Q: The target is heme oxygenase from the Chryseobacterium group, and the binder is a nanobody, numbered sequentially along its chain. Both the structures and the outcomes discussed here are computed by a structure prediction model, and no experiment has checked them.
Target sequence: MISILLKEQTRSLHDQVEERLLSKKIMDKSFDLNDYRFVLKHNYNFINHFEEAVFSKISVESAEKLHPEKRRKLPAITKDILLFDISRLFEKSKLSLKNEAEAFGILYVMEGATLGGNMIAKNLLKNIHFDGVNFNYFGLYGDQTGFLWKLFIENLEEKSQFFDDQDFLNGAEMAYQFLLNH
Starting nanobody, the first baseline: QVQLVETGGGLVQAGGSLRLSCVASGGTSSIKAMGWFRQAPGKERDFVAGINVKKGSTYYQDSVKGRFTISRDNAKNTVYLQMNSLKPEDTAVYYCKAPLPRNNKRRLQSSVWGRGTLVTVSS

Here is the predicted structure of the unmutated complex.
């Protein structure tokens, strides 16, 4: 399965992104609103840079199977950015994707972050620093998280029949490198 | 080793039709899917259509859906691309592609390509 290959081949990058974006600290009660603003800013920059380009590159038929209306992260995270008055956001630049496989590779990272985002929201509800805080992005899919992930993986596997594995990997690596450098 | 040979390219007027064939040989039992790609001058190879050879399920790029039909004749190890309502922007070298089996799950899957067949659509 291409999803297993992507996980194995990007493990080091994934671990570096988790370290940079404080995934270990979020399990610790010391994770505070400043840490949250840092994590939110980097996720916003990532989503703002990639989301539109990725869904524009994927064929209409494939996009419909994904329920794209349920996956729109940019509106939700923009609300959170405004609530926390975060500045110095990365300016969106032109993005050119080679093919659908690269788009799916980026989306693999973007959708995988929703699994982590749901865990973040659950842990933060127990953290005293976040009493009374509302989350629009983290936990966005709620109870549908598993369903939307499974549906994405099924679509990814179907698409993998026609493209080289390297193109999916290039997309995933591009996404992780962005998260590490911006 | 698996070899792919495309035929059926040529010159056709806009609105016309053409049928491409891709014949696979040399260990074809390992082929699970086949696809058509095209490359216009100065552009990258772009996905056109694909078929899962066991299920018969088909996949199309947006720009060709409804105009092109991919099909397979399993007895002949052949995949066809029926191209109808052709437009000048369909002008390209058309390539057949098949993914090779993975010899090692840690290695990236690569593909075999045909040599290509030129399709020219005149206005």
């Amino acid at each position: 399965m291409i999803s297993i290959l992507l996980k194995e081949q990007t493990r080091s990058l994934h671990d570096q992104v988790e370290e940079r974006l404080l995934s270990k600290k979020i399990m610790d009660k010391s994770f505070d609103l400043n840490d949250y603003r840092f994590v939110l800013k980097h996720n916003y920059n990532f989503i703002n840079h990639f989301e539109e380009a990725v869904f524009s590159k994927i064929s209409v038929e494939s996009a419909e199977k994904l329920h794209p209306e349920k996956r729109r992260k940019l509106p939700a995270i923009t609300k959170d950015i405004l609530l926390f008055d975060i500045s110095r956001l990365f300016e969106k630049s032109k993005l050119s994707l080679k093919n659908e496989a690269e788009a799916f590779g980026i989306l693999y990272v973007m959708e995988g972050a929703t699994l982590g985002g749901n865990m973040i929201a659950k842990n933060l509800l127990k953290n005293i620093h976040f009493d009374g805080v509302n989350f629009n992005y983290f936990g966005l899919y709620g109870d549908q998280t598993g369903f939307l992930w499974k549906l994405f993986i099924e679509n990814l596997e179907e698409k993998s029949q026609f493209f080289d594995d390297q193109d999916f990997l290039n997309g995933a690596e591009m996404a992780y490198q962005f998260l590490l450098n911006h | 080793q698996v070899q792919l040979v495309e035929t059926g390219g040529g010159l056709v007027q806009a609105g016309g039709s053409l049928r491409l064939s891709c014949v696979a040989s040399g260990g074809t039992s390992s082929i699970k899917a086949m696809g058509w790609f095209r490359q216009a001058p100065g552009k990258e190879r772009d996905f056109v259509a694909g078929i899962n050879v066991k299920k018969g399920s088909t996949y199309y790029q947006d720009s060709v859906k409804g105009r092109f039909t991919i099909s397979r004749d399993n007895a002949k190890n052949t995949v066809y691309l029926q191209m109808n309502s052709l437009k000048p922007e369909d002008t390209a070298v058309y390539y057949c592609k098949a993914p090779l089996p993975r010899n090692n799950k840690r290695r990236l899957q690569s593909s075999v390509w045909g040599r290509g067949t030129l399709v020219t659509v005149s206005s």
The first change is Q109R, in CDR3. The binder's Gln109 uses its backbone to hydrogen-bond to the target's Asp165. Is the Q109R mutant predicted to bind the target more strongly?

A: Yes, it is predicted to bind more strongly, so Arg109 is carried forward into the baseline. The backbone hydrogen bond to Asp165 stays. The new side chain adds a salt bridge with Asp165 and a hydrogen bond to the backbone of the target's Ser160. The likely reason is charge: a positive side chain now meets a negative one, where neutral glutamine could not.

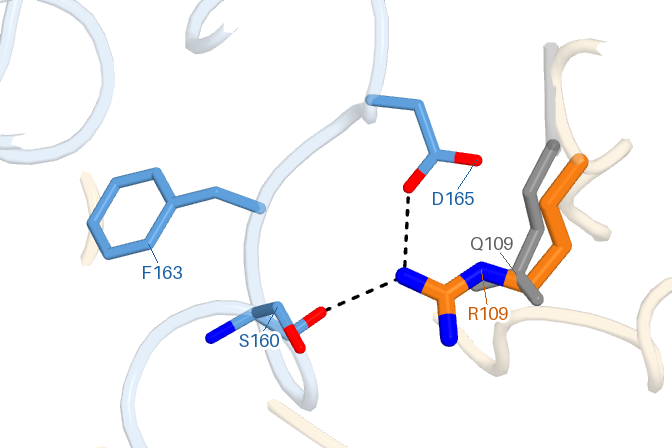
Close-up of Q109R, with the old side chain in gray, the new one in orange, and the target's Ser160, Phe163 and Asp165 in blue. Dashes in these pictures mark polar contacts in a single prediction; the description keeps to bonds found in a majority of the models.

Q: Next is P99E, also in CDR3. The binder's Pro99 only grazes the target's Gln161. Can you tell me whether predicted binding gets worse or better with this mutant?

A: Worse, most likely, and by a large margin, so the baseline keeps Pro99. Glu99 does pack against Gln161, but its negative charge lies close to the target's Asp164, also negative. Nearby, the binder's Lys97 loses its hydrogen bond to the backbone of Phe162. Repulsion between like charges probably contributes.

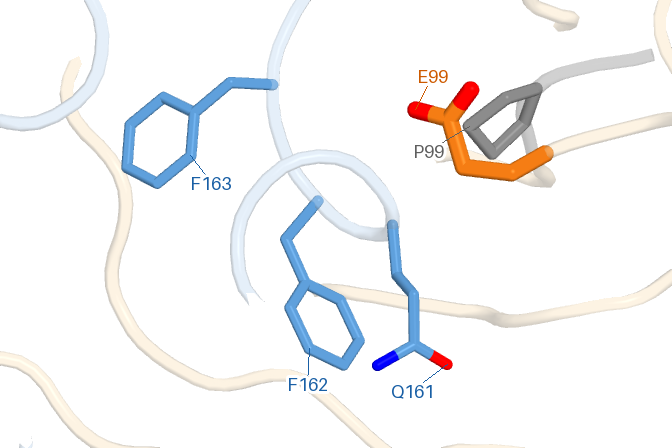
Close-up of P99E with the target's Gln161, Phe162 and Phe163.

Q: Now L108R. The binder's Leu108, in CDR3, packs against Leu5, Asp165 and Gln166 of the target. If we introduced arginine here, should we expect the binder to improve?

A: No, the prediction is a steep decline, and the baseline keeps Leu108. Arg108 hydrogen-bonds to Gln9 and Gln166 and packs on Asp165 and Leu169, but the contact with Leu5 is gone. Arg109 gives up its salt bridge with Asp165 for a backbone-to-backbone hydrogen bond, and the backbone of the binder's Arg106 lets go of Gln9. A charged side chain seems a poor substitute for a greasy one beside Leu5.

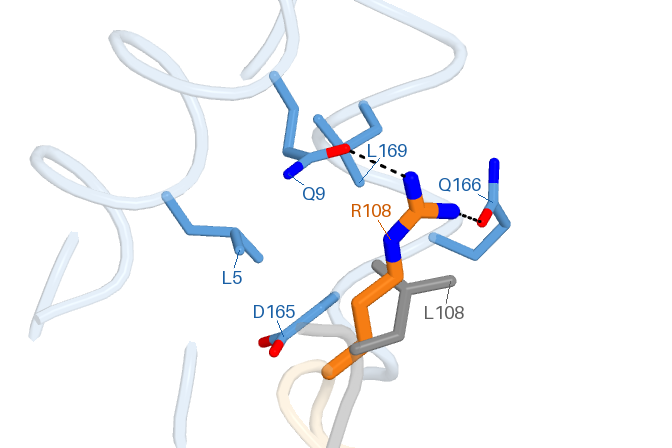
Close-up of L108R with the target's Leu5, Gln9, Asp165, Gln166 and Leu169.

Q: The same position again, with L108N: a smaller, uncharged polar residue in place of the leucine that touches Leu5, Asp165 and Gln166. Does it strengthen how the binder holds onto the target?

A: No, predicted binding gets weaker, plainly though not drastically, and Leu108 stays in the baseline. Asn108 hydrogen-bonds to Gln9 and still packs on Asp165, but it no longer reaches Leu5 or Gln166. Arg109's salt bridge with Asp165 is lost as well. As with arginine, the new polar contact probably doesn't repay the lost hydrophobic one.

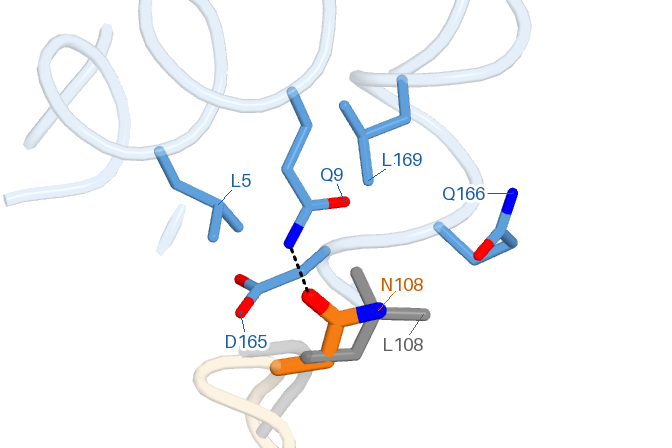
Close-up of L108N with the target's Leu5, Gln9, Asp165, Gln166 and Leu169.

Q: G50Y moves to CDR2. The binder's Gly50 has no side chain to offer and makes only slight contact with the target's Phe162. Is this mutant predicted to bind less well than the baseline?

A: Yes, less well, so Gly50 stays. Tyr50 does pack on Phe162, and the binder's Phe37 and Lys97 now do too. In exchange, Tyr59 loses its own packing on Phe162, and Asn52 loses its hydrogen bond to Gln161. The bulky aromatic ring probably disturbs neighbors that were already serving this spot.

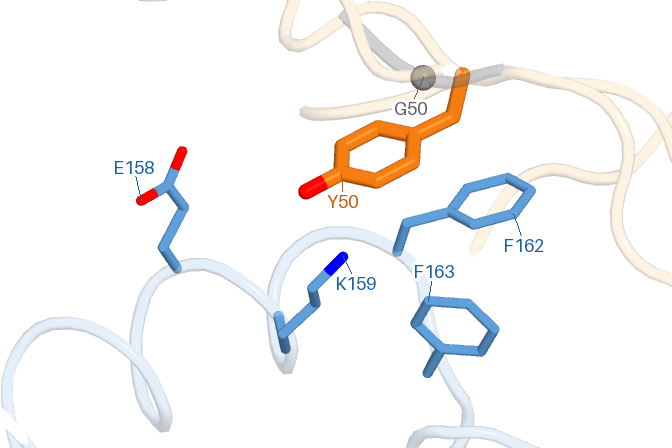
Close-up of G50Y with the target's Glu158, Lys159, Phe162 and Phe163.

Q: Back to CDR3 with R102V. The binder's Arg102 forms a salt bridge with the target's Asp165. True or false: this mutant would outperform the baseline in predicted binding?

A: False; the two are predicted to tie, and the baseline keeps Arg102. Val102 has no steady contact with the target, so the salt bridge is simply gone. Arg109, which already pairs with Asp165, now packs on it as well. That may be why losing one of two positive partners costs so little.

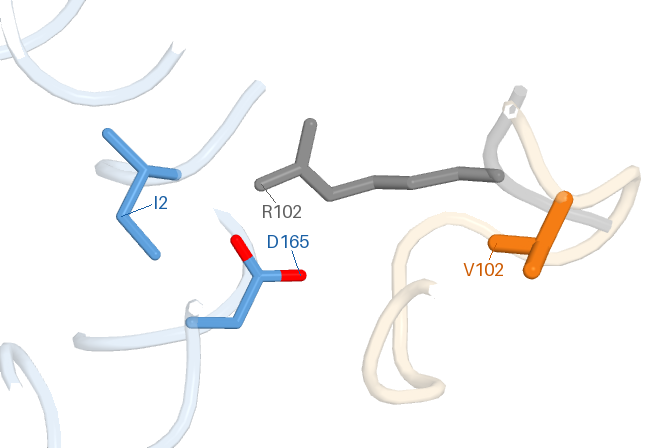
Close-up of R102V with the target's Ile2 and Asp165.

Q: R107D reverses a charge in CDR3. The binder's Arg107 makes only slight contact with the target's Leu5 and Asp165. Is the mutant predicted to bind more strongly?

A: No, it appears comparable in the prediction, and the baseline is unchanged. Asp107 touches Leu5 and Asp165 as lightly as arginine did. With so little contact either way, the charge at this position probably has little to act on.

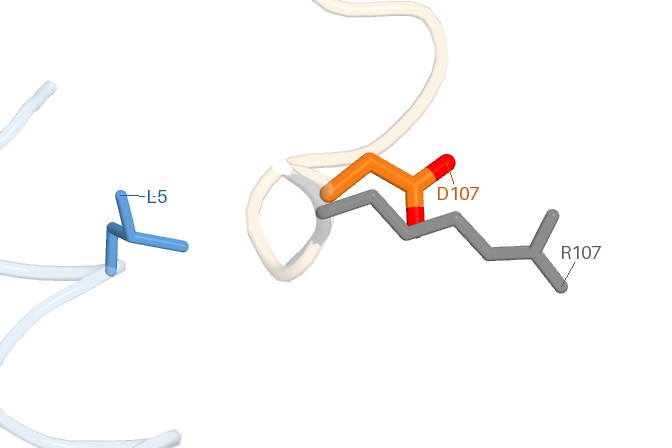
Close-up of R107D with the target's Leu5.

Q: R107M tries a greasy side chain at the same place, where arginine just brushes Leu5 and Asp165. Does predicted binding get worse or better?

A: Most likely neither, so Arg107 remains in the baseline. Met107 also makes only glancing contact with the same two residues. Its hydrophobic side chain gains no real hold on Leu5, which fits the idea that this position is largely a bystander.

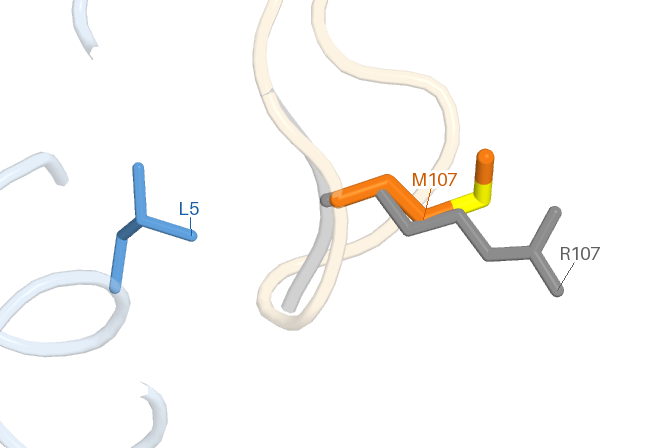
Close-up of R107M with the target's Leu5.

Q: R102S returns to the arginine that pairs with Asp165, this time replacing it with a small polar residue. Should we expect the binder to improve?

A: No, the prediction shows no meaningful change, and Arg102 stays. Ser102 makes no steady contact with the target, and Arg109 again packs on Asp165. This matches the valine result: Arg109 probably covers for the missing charge.

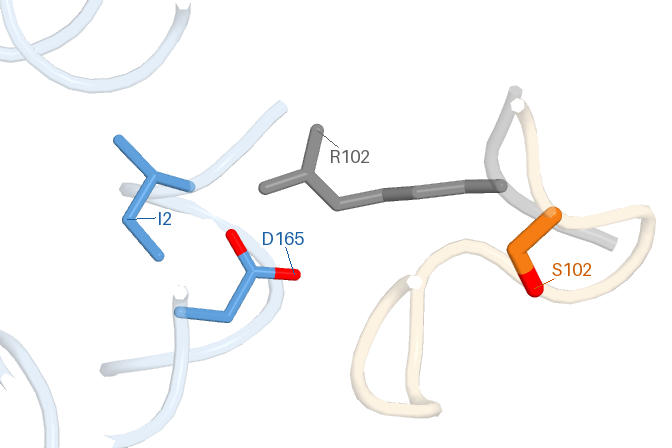
Close-up of R102S with the target's Ile2 and Asp165.

Q: Then R106Y, in CDR3. The binder's Arg106 packs on the target's Glu8, and its backbone hydrogen-bonds to Gln9. Does tyrosine strengthen the binder's hold?

A: No, predicted binding stays roughly where it was, and the baseline keeps Arg106. Tyr106 still packs on Glu8, adds Ile4, and retains the backbone hydrogen bond to Gln9. A large aromatic side chain apparently covers this patch about as well as arginine does.

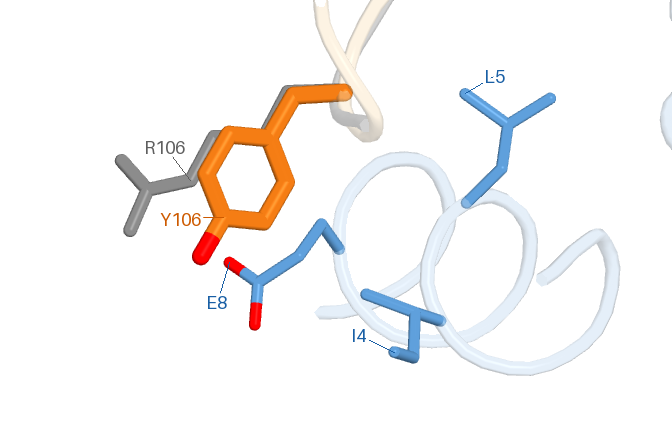
Close-up of R106Y with the target's Ile4, Leu5 and Glu8.

Q: M34I is a change in CDR1, swapping one hydrophobic residue for another. The binder's Met34 has only marginal contact with the target's Phe162. Is this mutant predicted to bind less well than the baseline?

A: No, it is predicted to bind better, and Ile34 joins Arg109 in the baseline. Ile34 touches Phe162 just as lightly as methionine did. The one contact gained is elsewhere, where Arg109 now packs on Asp165 in addition to its salt bridge. The contacts don't really explain the gain.

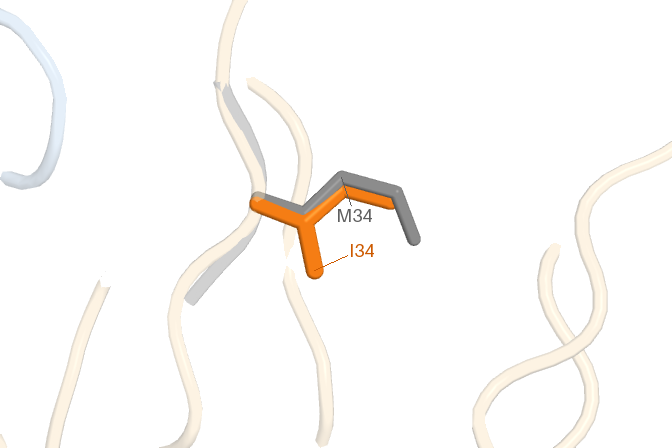
Close-up of M34I, with no target residue near enough to be drawn.

Q: R106T is tested on this new baseline, where Arg106 packs on Glu8, forms a salt bridge with it, and keeps its backbone hydrogen bond to Gln9. True or false: the mutant would outperform the baseline in predicted binding?

A: False; it is predicted to underperform, and Arg106 stays. Thr106 keeps only the backbone hydrogen bond. Arg107 picks up a salt bridge with Glu8, but Lys105 loses its packing on Ile4 and Leu108 its packing on Gln166. Threonine is probably too small to cover Glu8 as arginine or tyrosine can.

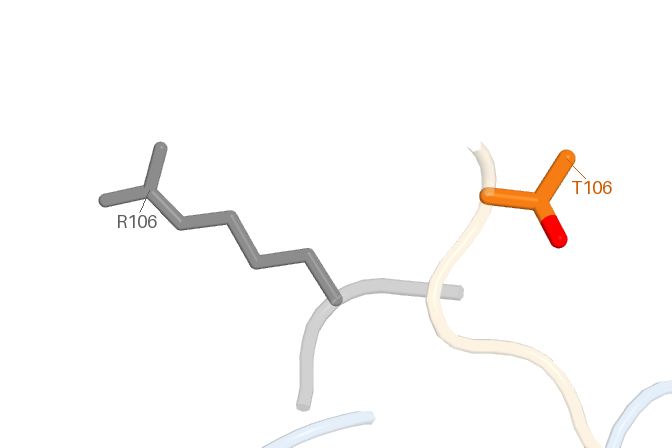
Close-up of R106T, with the old binder laid onto the new pose and no target residue near enough to be drawn.

Q: P99A revisits the proline that skims Gln161, now with a small neutral residue. Is the mutant predicted to bind more strongly?

A: No, it appears to bind much more weakly in the prediction, so Pro99 stays. Ala99 touches Gln161 as faintly as proline did. The damage shows elsewhere: Arg109 loses both its packing on Asp165 and its salt bridge with it, while Arg102 gains packing on Ile2. Losing that charge pairing likely accounts for part of the drop.

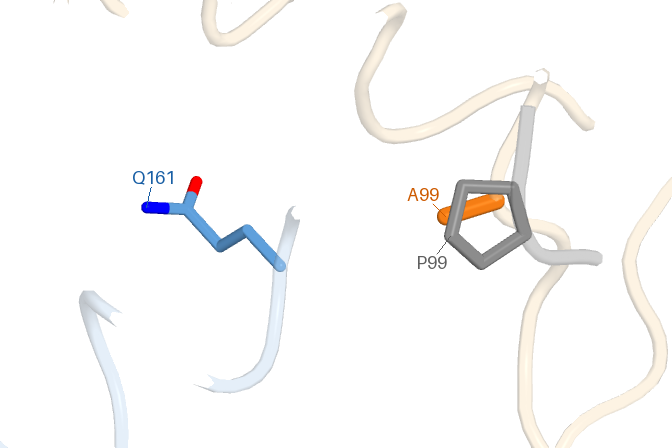
Close-up of P99A with the target's Gln161.

Q: R102F puts an aromatic ring where arginine forms its salt bridge with Asp165. Will predicted binding be worse or better?

A: Worse, most likely, and Arg102 is retained. Phe102 scarcely contacts Asp165, and Lys105 loses its packing on Ile4. The missing salt bridge can't be the whole story, since valine and serine lost it too and held level in the earlier baseline. The bulk of phenylalanine may be the difference.

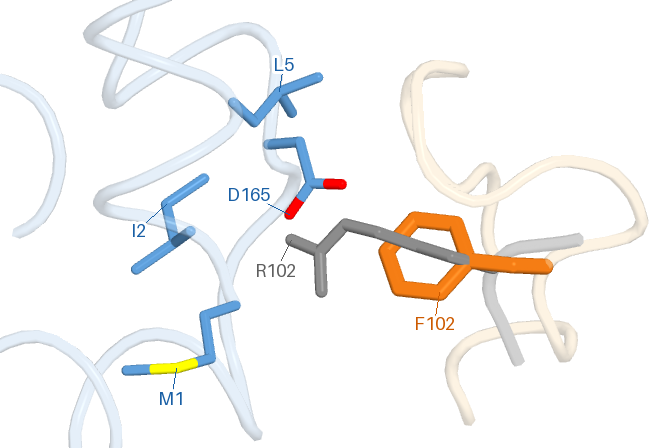
Close-up of R102F with the target's Met1, Ile2, Leu5 and Asp165.

Q: K97D reverses another charge in CDR3. The binder's Lys97 forms a salt bridge with Asp164 and hydrogen-bonds to the backbone of Phe162. Should we expect an improvement?

A: No, no meaningful change is predicted, and Lys97 stays. But the binder now sits differently on the target, with Asp97 forming a salt bridge with the target's Lys79. So the tie does not show that aspartate suits the original site, where it would probably be repelled by Asp164.

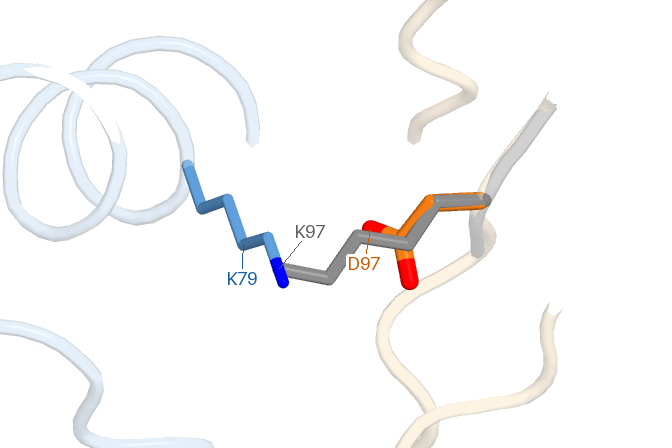
Close-up of K97D, with the old binder laid onto the new pose and the target's Lys79 drawn.

Q: Last, R109P. In the baseline, Arg109 has a salt bridge, packing and a backbone hydrogen bond with Asp165, plus a hydrogen bond to the backbone of Ser160. Does proline strengthen binding?

A: No, predicted binding gets much weaker, and Arg109 stays. Pro109 makes no steady contact with the target. Arg102 now packs on Asp165 and Arg107 on Leu169, but Lys105 loses Ile4, Leu108 loses Leu5, and Arg106's backbone loses Gln9. Proline has no charge to offer Asp165, which is probably a large part of the loss.

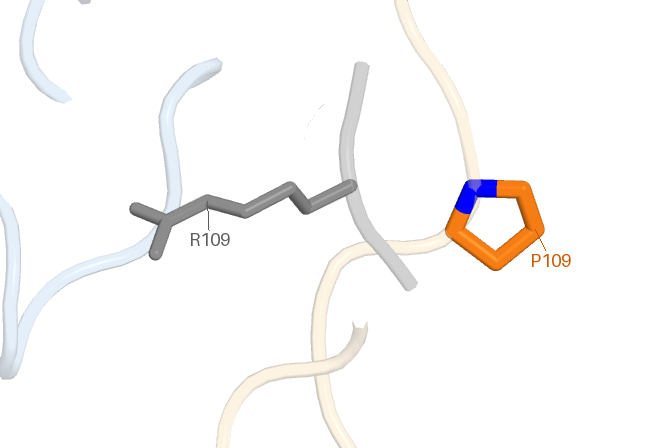
Close-up of R109P, with the old binder laid onto the new pose and no target residue near enough to be drawn.

Q: Which design comes out best, and how far is it from the start?

A: The best is the last baseline, the starting nanobody with M34I/Q109R, and it is predicted to bind far better than the start.
Final sequence: QVQLVETGGGLVQAGGSLRLSCVASGGTSSIKAIGWFRQAPGKERDFVAGINVKKGSTYYQDSVKGRFTISRDNAKNTVYLQMNSLKPEDTAVYYCKAPLPRNNKRRLRSSVWGRGTLVTVSS

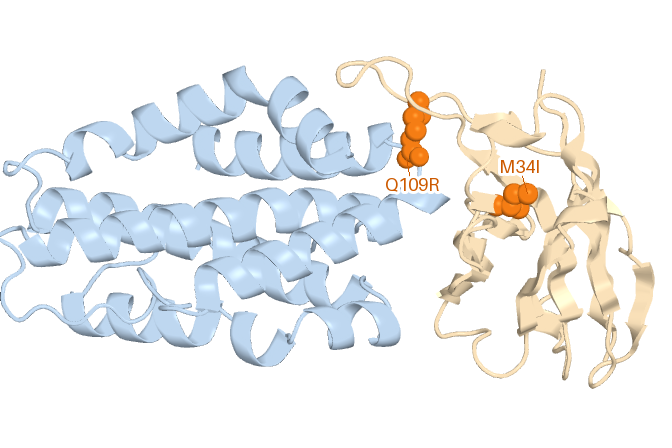
The whole final complex, with the target in pale blue, the binder in pale orange, and the side chains that differ from the start as orange spheres.

Q: So what does this target want from a binder?

A: The predictions favor positive charge against its acidic patches. Position 109 matters most clearly: arginine there beats glutamine and far outdoes proline. Lys97 faces Asp164, though its one replacement shifted the pose and so leaves its value uncertain. Arg102 looks optional; small residues are tolerated, but phenylalanine is not favored. Position 106 wants a side chain large enough to cover Glu8, and arginine or tyrosine serves better than threonine.

Position 108 calls for a greasy side chain against Leu5, and both polar replacements lose. Around Phe162, the binder's Ala33, Phe47 and Tyr59 supply packing while Asn52 holds Gln161. None of these four was varied, but crowding them with a tyrosine at position 50 is disfavored. Pro99 is best left alone despite its faint contact, since both substitutes fall far behind. Position 107 tolerates very different side chains, and isoleucine is favored at 34 for reasons the contacts leave open. Above all, avoid adding negative charge near Asp164 and Asp165 where the side chain truly meets them.